# Changing a nanobody's interface with a Verrucomicrobiota phosphoesterase

The target was a phosphoesterase from Verrucomicrobiota, or possibly one domain of it. Its binding site spanned helix, strand and loop residues, mixing hydrophobic side chains with glutamates.

Target sequence: MKIGLISDTHGFLDPRVAEIFAGVDHILHAGDVGPHSLLLELEAIAPVTAVLGNTDMGIELKLTEVVELDGKKFLIHHIVDPYALSDELKKQVRFAKPDVIIYGHTHKKFYGRSNGVVYLNPGYSGRPKHAQERTVAILDTATPELTVEFFNL

Starting nanobody (VHH) sequence: QVQLQESGGGLVQAGGSLRLSCTYSGQISGIYRLGWFRQAPGKERETVATITRIAGRTQYADAVKGRFTISRDNAKDTVYLEMNSLKPEDTAVYYCASISGRDSGRPYTNWGQGTQVTVSS

All structures and binding effects described here were computed, not measured. Residues are numbered sequentially along each chain, without an antibody numbering scheme.

In the starting model, the binder's CDR2 lay against target L39, L40 and E43 and reached E65. CDR1 met target P47, E65 and V66, CDR3 touched I45 and P47, and the framework faced E60 and K62. Each round changed the running best, initially this design.

## Round 1: S29G

In silico, the S29G variant's affinity improved greatly over the starting design. Binder S29, in CDR1, had packed against target E65 and V66, hydrogen bonding to E65 and the V66 backbone. Glycine exchanged these contacts for a hydrogen bond from its own backbone to target T49, while binder R102 gained packing against target A46.

Glycine has no side chain and allows unusual backbone angles, which may have let the loop settle closer to the target's strands. S29G was carried forward.

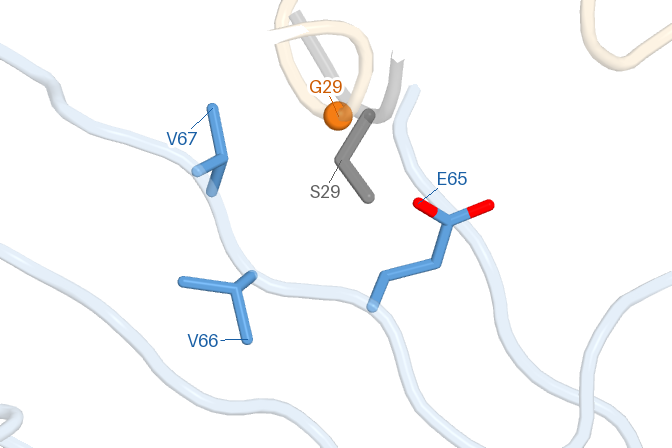
S29G beside target E65, V66 and V67, with the old side chain gray, the new residue orange and the target's residues blue. Here and below, any dashes link polar atoms that lie close in one sampled model; some don't hold up in repeat predictions, and the text doesn't count them.

## Round 2: G29Y

The prediction was that with G29Y, the binder would bind much worse. Binder G29 had bonded to target T49, but the tyrosine variant could not be placed reliably, leaving its contacts unknown. A large ring probably did not fit where the backbone approached so closely. Glycine stayed.

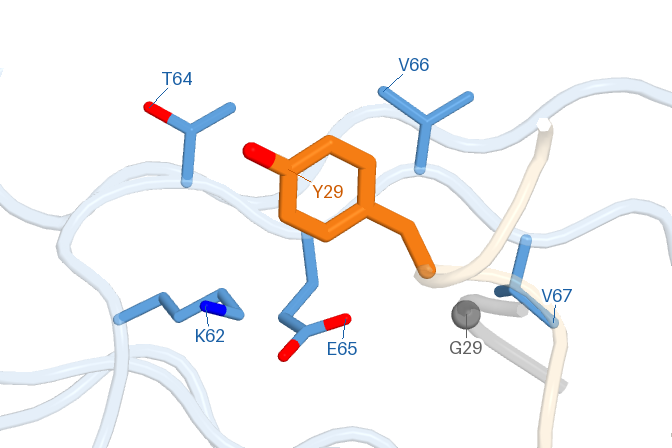
G29Y near target K62, T64, E65, V66 and V67.

## Round 3: G29Y and R57Y

Engineered into the running best, G29Y and R57Y sharply loosened predicted binding. Binder R57, in CDR2, had packed against target L40 and hydrogen bonded to its backbone. No dependable arrangement emerged to show what either tyrosine did. Since G29Y alone had caused a large decline, the effect of R57Y could not be read, and neither was kept.

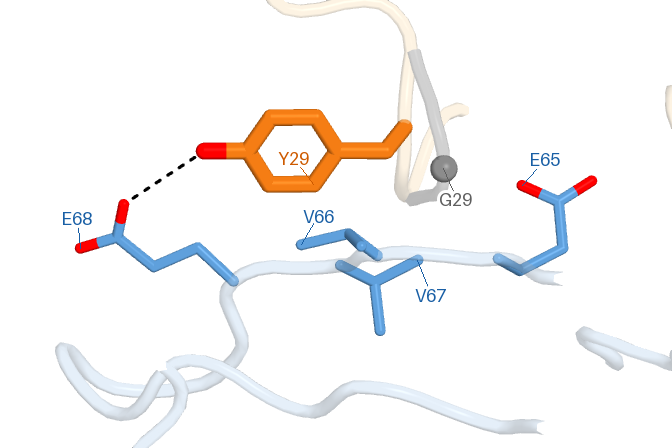
G29Y with target E65, V66, V67 and E68.

## Round 4: R57F and G101F

Modeled next were R57F and G101F, which appeared to impair binding. Binder F57 still lay against target L40 but could not form arginine's hydrogen bond. In CDR3, F101 packed against target P47, which glycine had only grazed.

Binder D103 gained a hydrogen bond to the target G71 backbone. However, binder G29 lost its bond to target T49, and binder R102 lost those to the target V24 and I45 backbones. The added hydrophobic surface apparently did not repay these polar losses, and the pair was dropped.

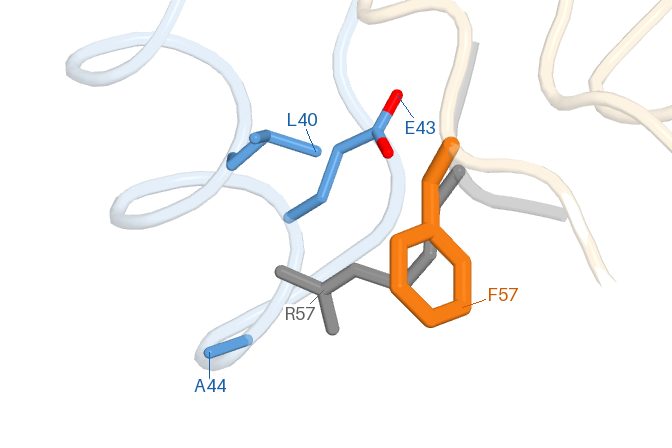
R57F beside target L40, E43 and A44.

## Round 5: G30R and Y32W

The computed affinity of the G30R and Y32W variant declined relative to the running best. In CDR1, R30 rested on target V67, where glycine had made little contact, and W32 covered target P47 as tyrosine had. Elsewhere, binder R57 and R102 lost their bonds to the backbones of target L40 and V24, respectively. The extra bulk may have unsettled the other loops, though neither change could be singled out. Both were discarded.

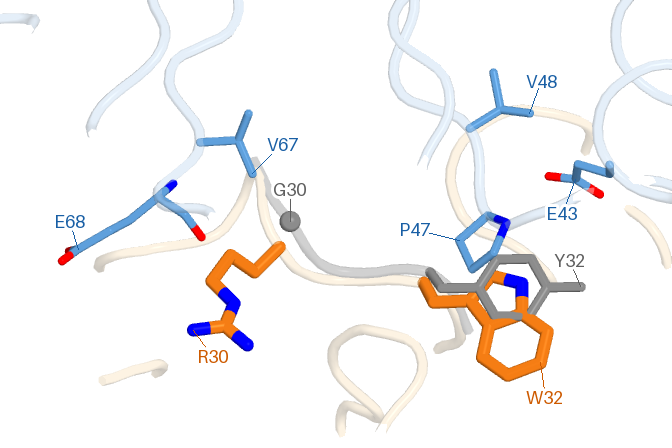
G30R and Y32W among target E43, P47, V48, V67 and E68.

## Round 6: Q27N and Y32F

With Q27N and Y32F, the binder was expected to bind better. In CDR1, Q27 had hydrogen bonded to target E68, whereas the shorter N27 bonded to that residue's backbone and packed against it. Binder F32, lacking tyrosine's hydroxyl, kept target P47 and also met E43.

There were apparent costs: binder R57 lost its bond to target L40, and binder R53 came near the similarly charged target K62. A closer CDR1 fit may have outweighed them. Both changes were carried forward, with their separate effects unknown.

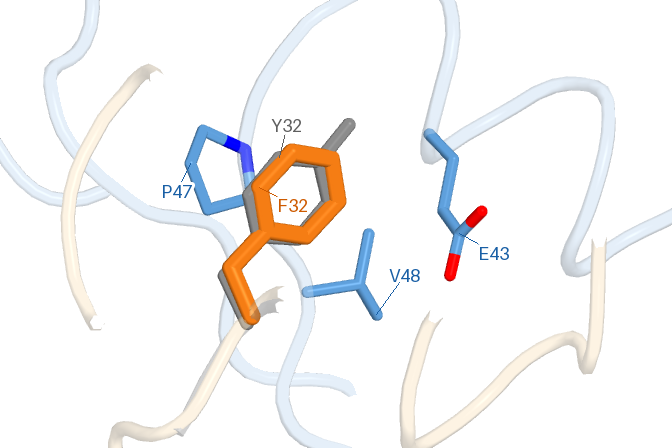
Y32F beside target E43, P47 and V48.

## Round 7: T52R and R53G

Introduced together, T52R and R53G greatly weakened modeled binding. In CDR2, T52 had packed against and hydrogen bonded to target E43, while R53 had formed a salt bridge with target E65. The variant's placement was too uncertain to assign new contacts. Moving the arginine one position plausibly sacrificed the salt bridge while crowding a small residue's space. The running best stood.

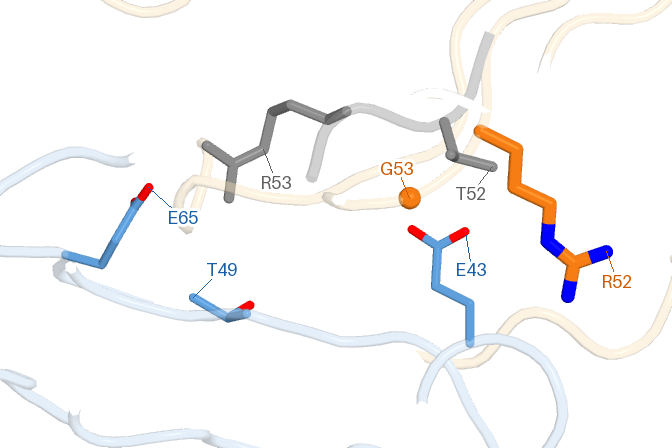
T52R and R53G near target E43, T49 and E65, with the variant laid onto the earlier design's pose.

## Round 8: G30P and S100Y

This round modeled G30P and S100Y, which appeared to leave binding essentially unaffected. Binder P30 packed against target V67 and L69, a closer contact than glycine's, while Y100 in CDR3 only brushed target P47, much as serine had. Binder R102 swapped its bond to the target V24 backbone for one to the A44 backbone. The extra packing brought no net benefit, and neither change was adopted.

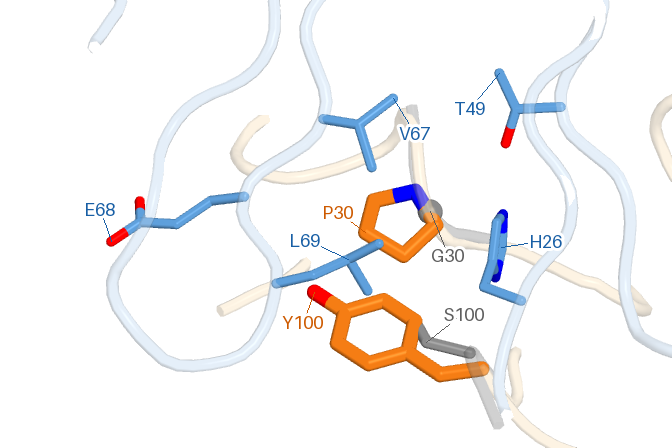
G30P and S100Y with target H26, T49, V67, E68 and L69.

## Round 9: I54V

In silico, the I54V variant's affinity was on par with the running best. Binder I54, in CDR2, had nestled among target L39, V48, T49 and L61. Valine, one carbon smaller, retained only L39 and V48, suggesting that these were the more important part of this largely hydrophobic patch. Isoleucine was retained.

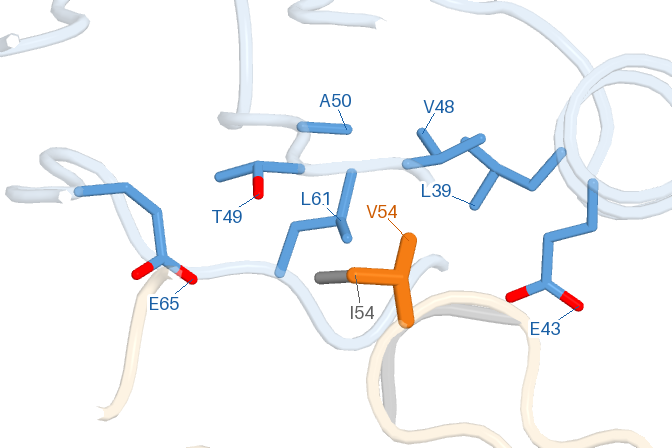
I54V among target L39, V48, T49, L61 and their neighbors.

## Round 10: A55N

If A55N was made, the binder was predicted to bind much worse. Binder A55, in CDR2, had sat against target L39, L40 and E43, its backbone bonding to H36 and E43. Asparagine kept the H36 bond, added packing there and bonded to E43 through its side chain instead, but left L39.

Nearby, binder T52 lost its bond to target E43, and binder I54 came off target L39 and V48. The larger, polar residue seemed to make its own contacts at its neighbors' expense. Alanine stayed.

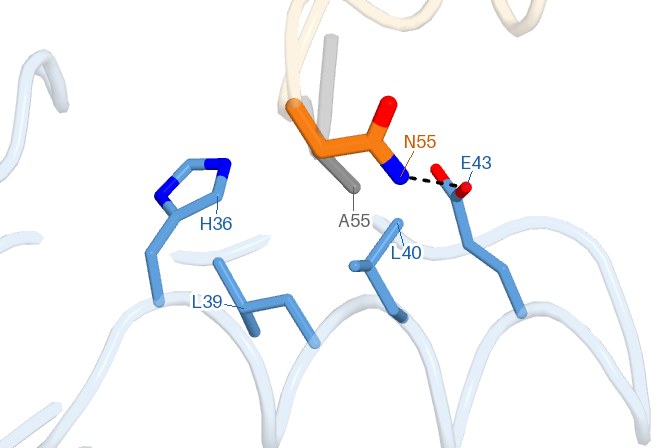
A55N against target H36, L39, L40 and E43.

## Round 11: G30A and T52S

Built into the running best, G30A and T52S tightened predicted binding. Binder A30 remained at the edge of contact, skimming target H26, V67, E68 and L69. Binder S52 kept threonine's hydrogen bond to target E43 but lost its packing there. These contacts did not explain the gain, although alanine might have steadied CDR1 or serine eased crowding in CDR2. Both changes were carried forward.

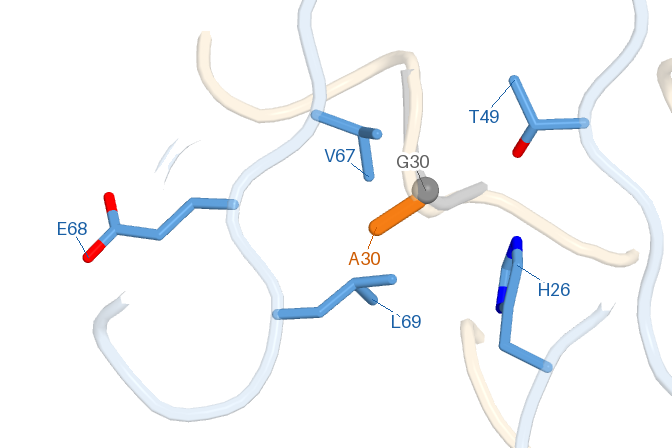
G30A near target H26, T49, V67, E68 and L69.

## Round 12: R53Y

The change modeled here was R53Y, and it appeared to impair binding severely. Tyrosine removed binder R53's unfavorable proximity to target K62, but also its salt bridge with E65, and scarcely reached target E43 or E65. Binder I54 traded target T49 and L61 for E43, and binder A55 lost target L39. The salt bridge probably helped to position CDR2, so its loss was felt along the loop. Arginine was kept.

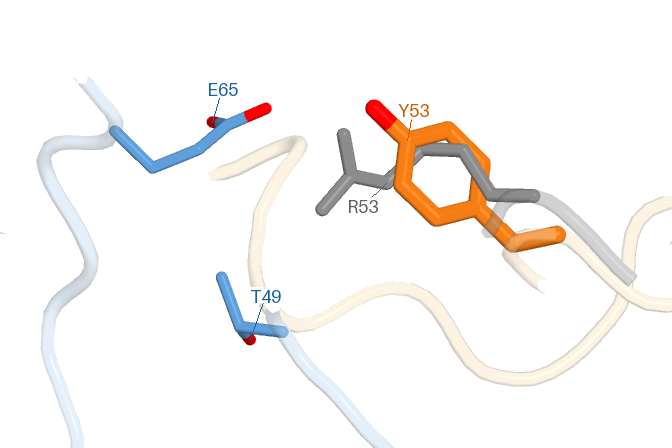
R53Y beside target T49 and E65.

## Round 13: I28T and F32S

The I28T and F32S variant's computed affinity roughly matched the running best. Binder position 28, in CDR1, hardly met target K62 with either side chain. Binder S32 kept contact with target P47 but lost phenylalanine's packing against E43. An aromatic ring therefore seemed dispensable there, at least alongside T28. The running best was unchanged.

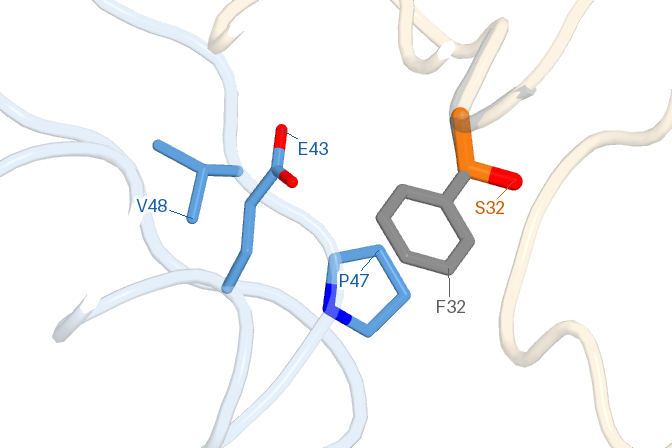
F32S with target E43, P47 and V48.

## Round 14: N27Q and G29S

With N27Q and G29S, the binder was expected to bind far worse. Binder Q27 had no stable contact to replace asparagine's hold on target E68. Binder S29 recovered its original bonds to target E65 and V66 and packed on V66 and V67, but glycine's bond to T49 disappeared, as did binder I54's contact there.

The result agreed with round 1, although N27Q may have contributed: serine's own hydrogen bonds seemed less useful than the fit glycine allowed. Neither reversion was kept.

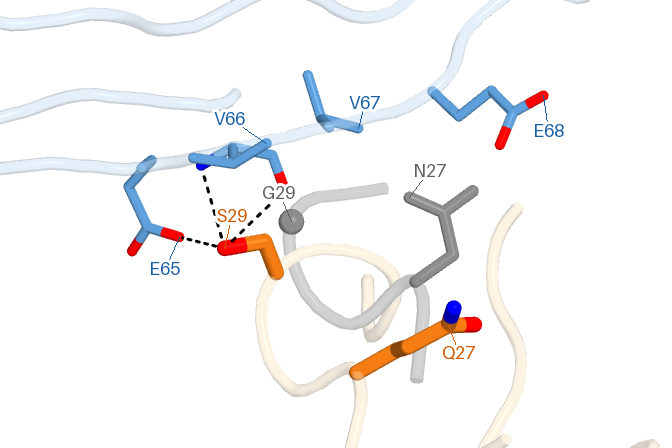
N27Q and G29S along target E65, V66, V67 and E68.

## Round 15: G29S and R102L

Engineered into the running best, G29S and R102L greatly loosened modeled binding. Binder S29 again bonded to target E65 and V66 instead of T49. In CDR3, R102 had bonded to the target V24 and I45 backbones and lain across A46 and P47. Leucine, whose side chain cannot donate hydrogen bonds, met target L69 instead.

The binder shifted, its R57 gaining a salt bridge with target E43 and its N27 leaving target E68. With G29S present, the cost of R102L alone remained unknown. Both were dropped.

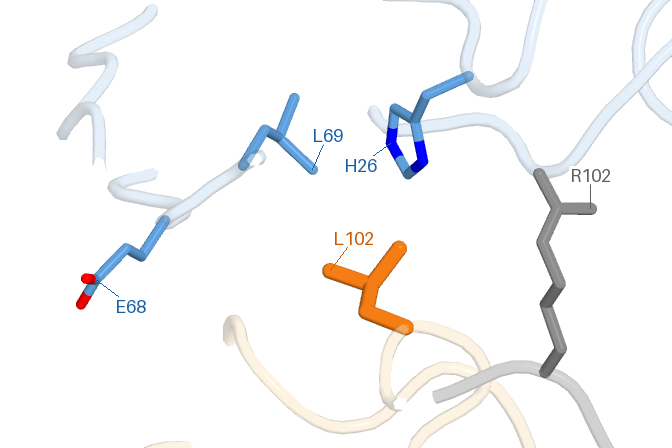
R102L near target H26, E68 and L69, with the old binder laid onto the new pose.

## Round 16: A30Q

When A30Q was modeled, it appeared to impair binding heavily. Where alanine had made only glancing contact, binder Q30 packed against target V67 and E68 and bonded to the E68 backbone. Binder F32 and R57 also gained contacts. Yet binder N27 lost its hold on target E68, and binder G29 its bond to target T49. Glutamine may have competed with N27 and displaced the loop. Alanine remained.

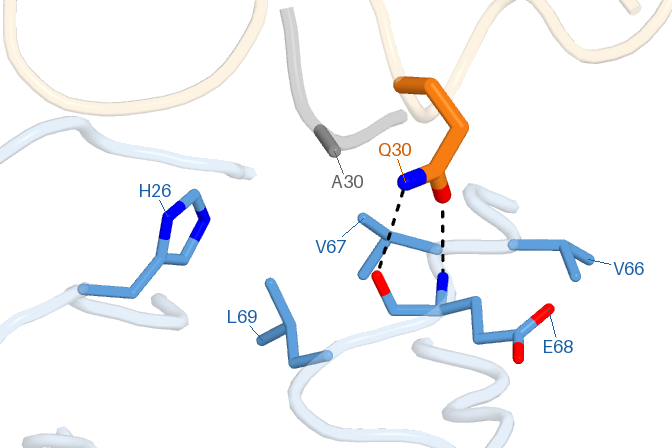
A30Q among target H26, V66, V67, E68 and L69.

## Round 17: N27T and G101H

In silico, the N27T and G101H variant's affinity fell far below the running best. Binder T27 made no lasting contact, whereas asparagine had packed against target E68 and bonded to its backbone. Binder H101, like glycine, only grazed target P47. Losing E68 was the visible explanation, but a cost from replacing the flexible CDR3 glycine could not be excluded. The pair was set aside.

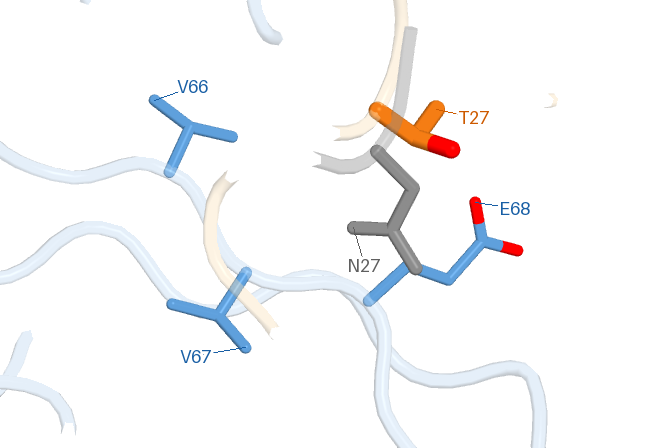
N27T beside target V66, V67 and E68.

## Round 18: G29D and S52A

With G29D and S52A made, the binder was predicted to bind much worse. Binder G29 and S52 had bonded to target T49 and E43, respectively, and the variant gave no trustworthy complex for comparison. Aspartate would bring bulk and negative charge near target E65, while alanine lacks the hydroxyl that engaged E43. Either could have contributed, and neither was kept.

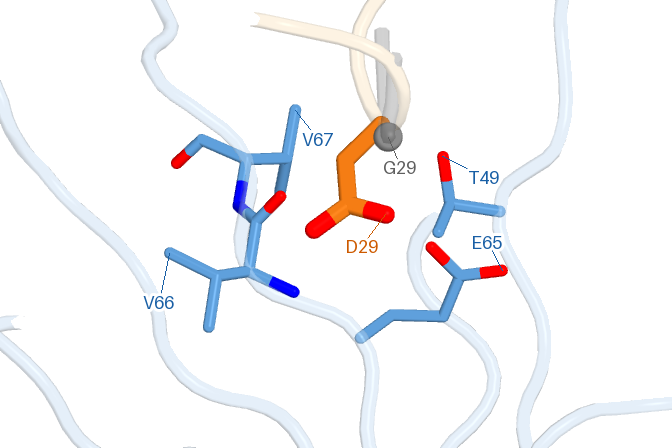
G29D near target T49, E65, V66 and V67, with the variant laid onto the earlier design's pose.

## The final design and what the target favors

The overall best was the design from round 11, carrying Q27N, S29G, G30A, Y32F and T52S. It was predicted to bind far better than the start, with a confidently modeled interface.

Final sequence: QVQLQESGGGLVQAGGSLRLSCTYSGNIGAIFRLGWFRQAPGKERETVATISRIAGRTQYADAVKGRFTISRDNAKDTVYLEMNSLKPEDTAVYYCASISGRDSGRPYTNWGQGTQVTVSS

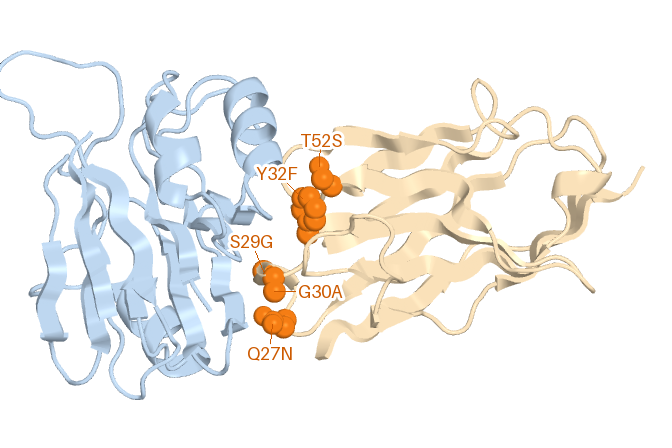
The whole final complex, with the target pale blue, the binder pale orange and side chains that differ from the start as orange spheres.

In CDR1, the predictions favored small residues along the target's strands. The clearest preference was for binder G29, whose backbone reached target T49. The best design paired it with alanine at 30 and asparagine at 27, the latter bonding to the target E68 backbone. Binder position 32, over target P47, seemed more permissive.

In CDR2, they favored a small hydroxyl residue at 52 for target E43, arginine at 53 for target E65, isoleucine or valine at 54 for target L39 and V48, and alanine at 55 against the helix. Binder R102 linked CDR3 to the target backbone, though it was never changed alone. Framework R72 and N74 engaged target E60, and framework D77 paired with target K62, but these went untested.

The predictions disfavored every side chain tried at binder position 29, long polar residues at 30, asparagine at 55 and loss of the charge at 53. Overall, they favored preserving close backbone hydrogen bonds and hydrophobic packing over adding larger side chains whose new contacts displaced those of their neighbors.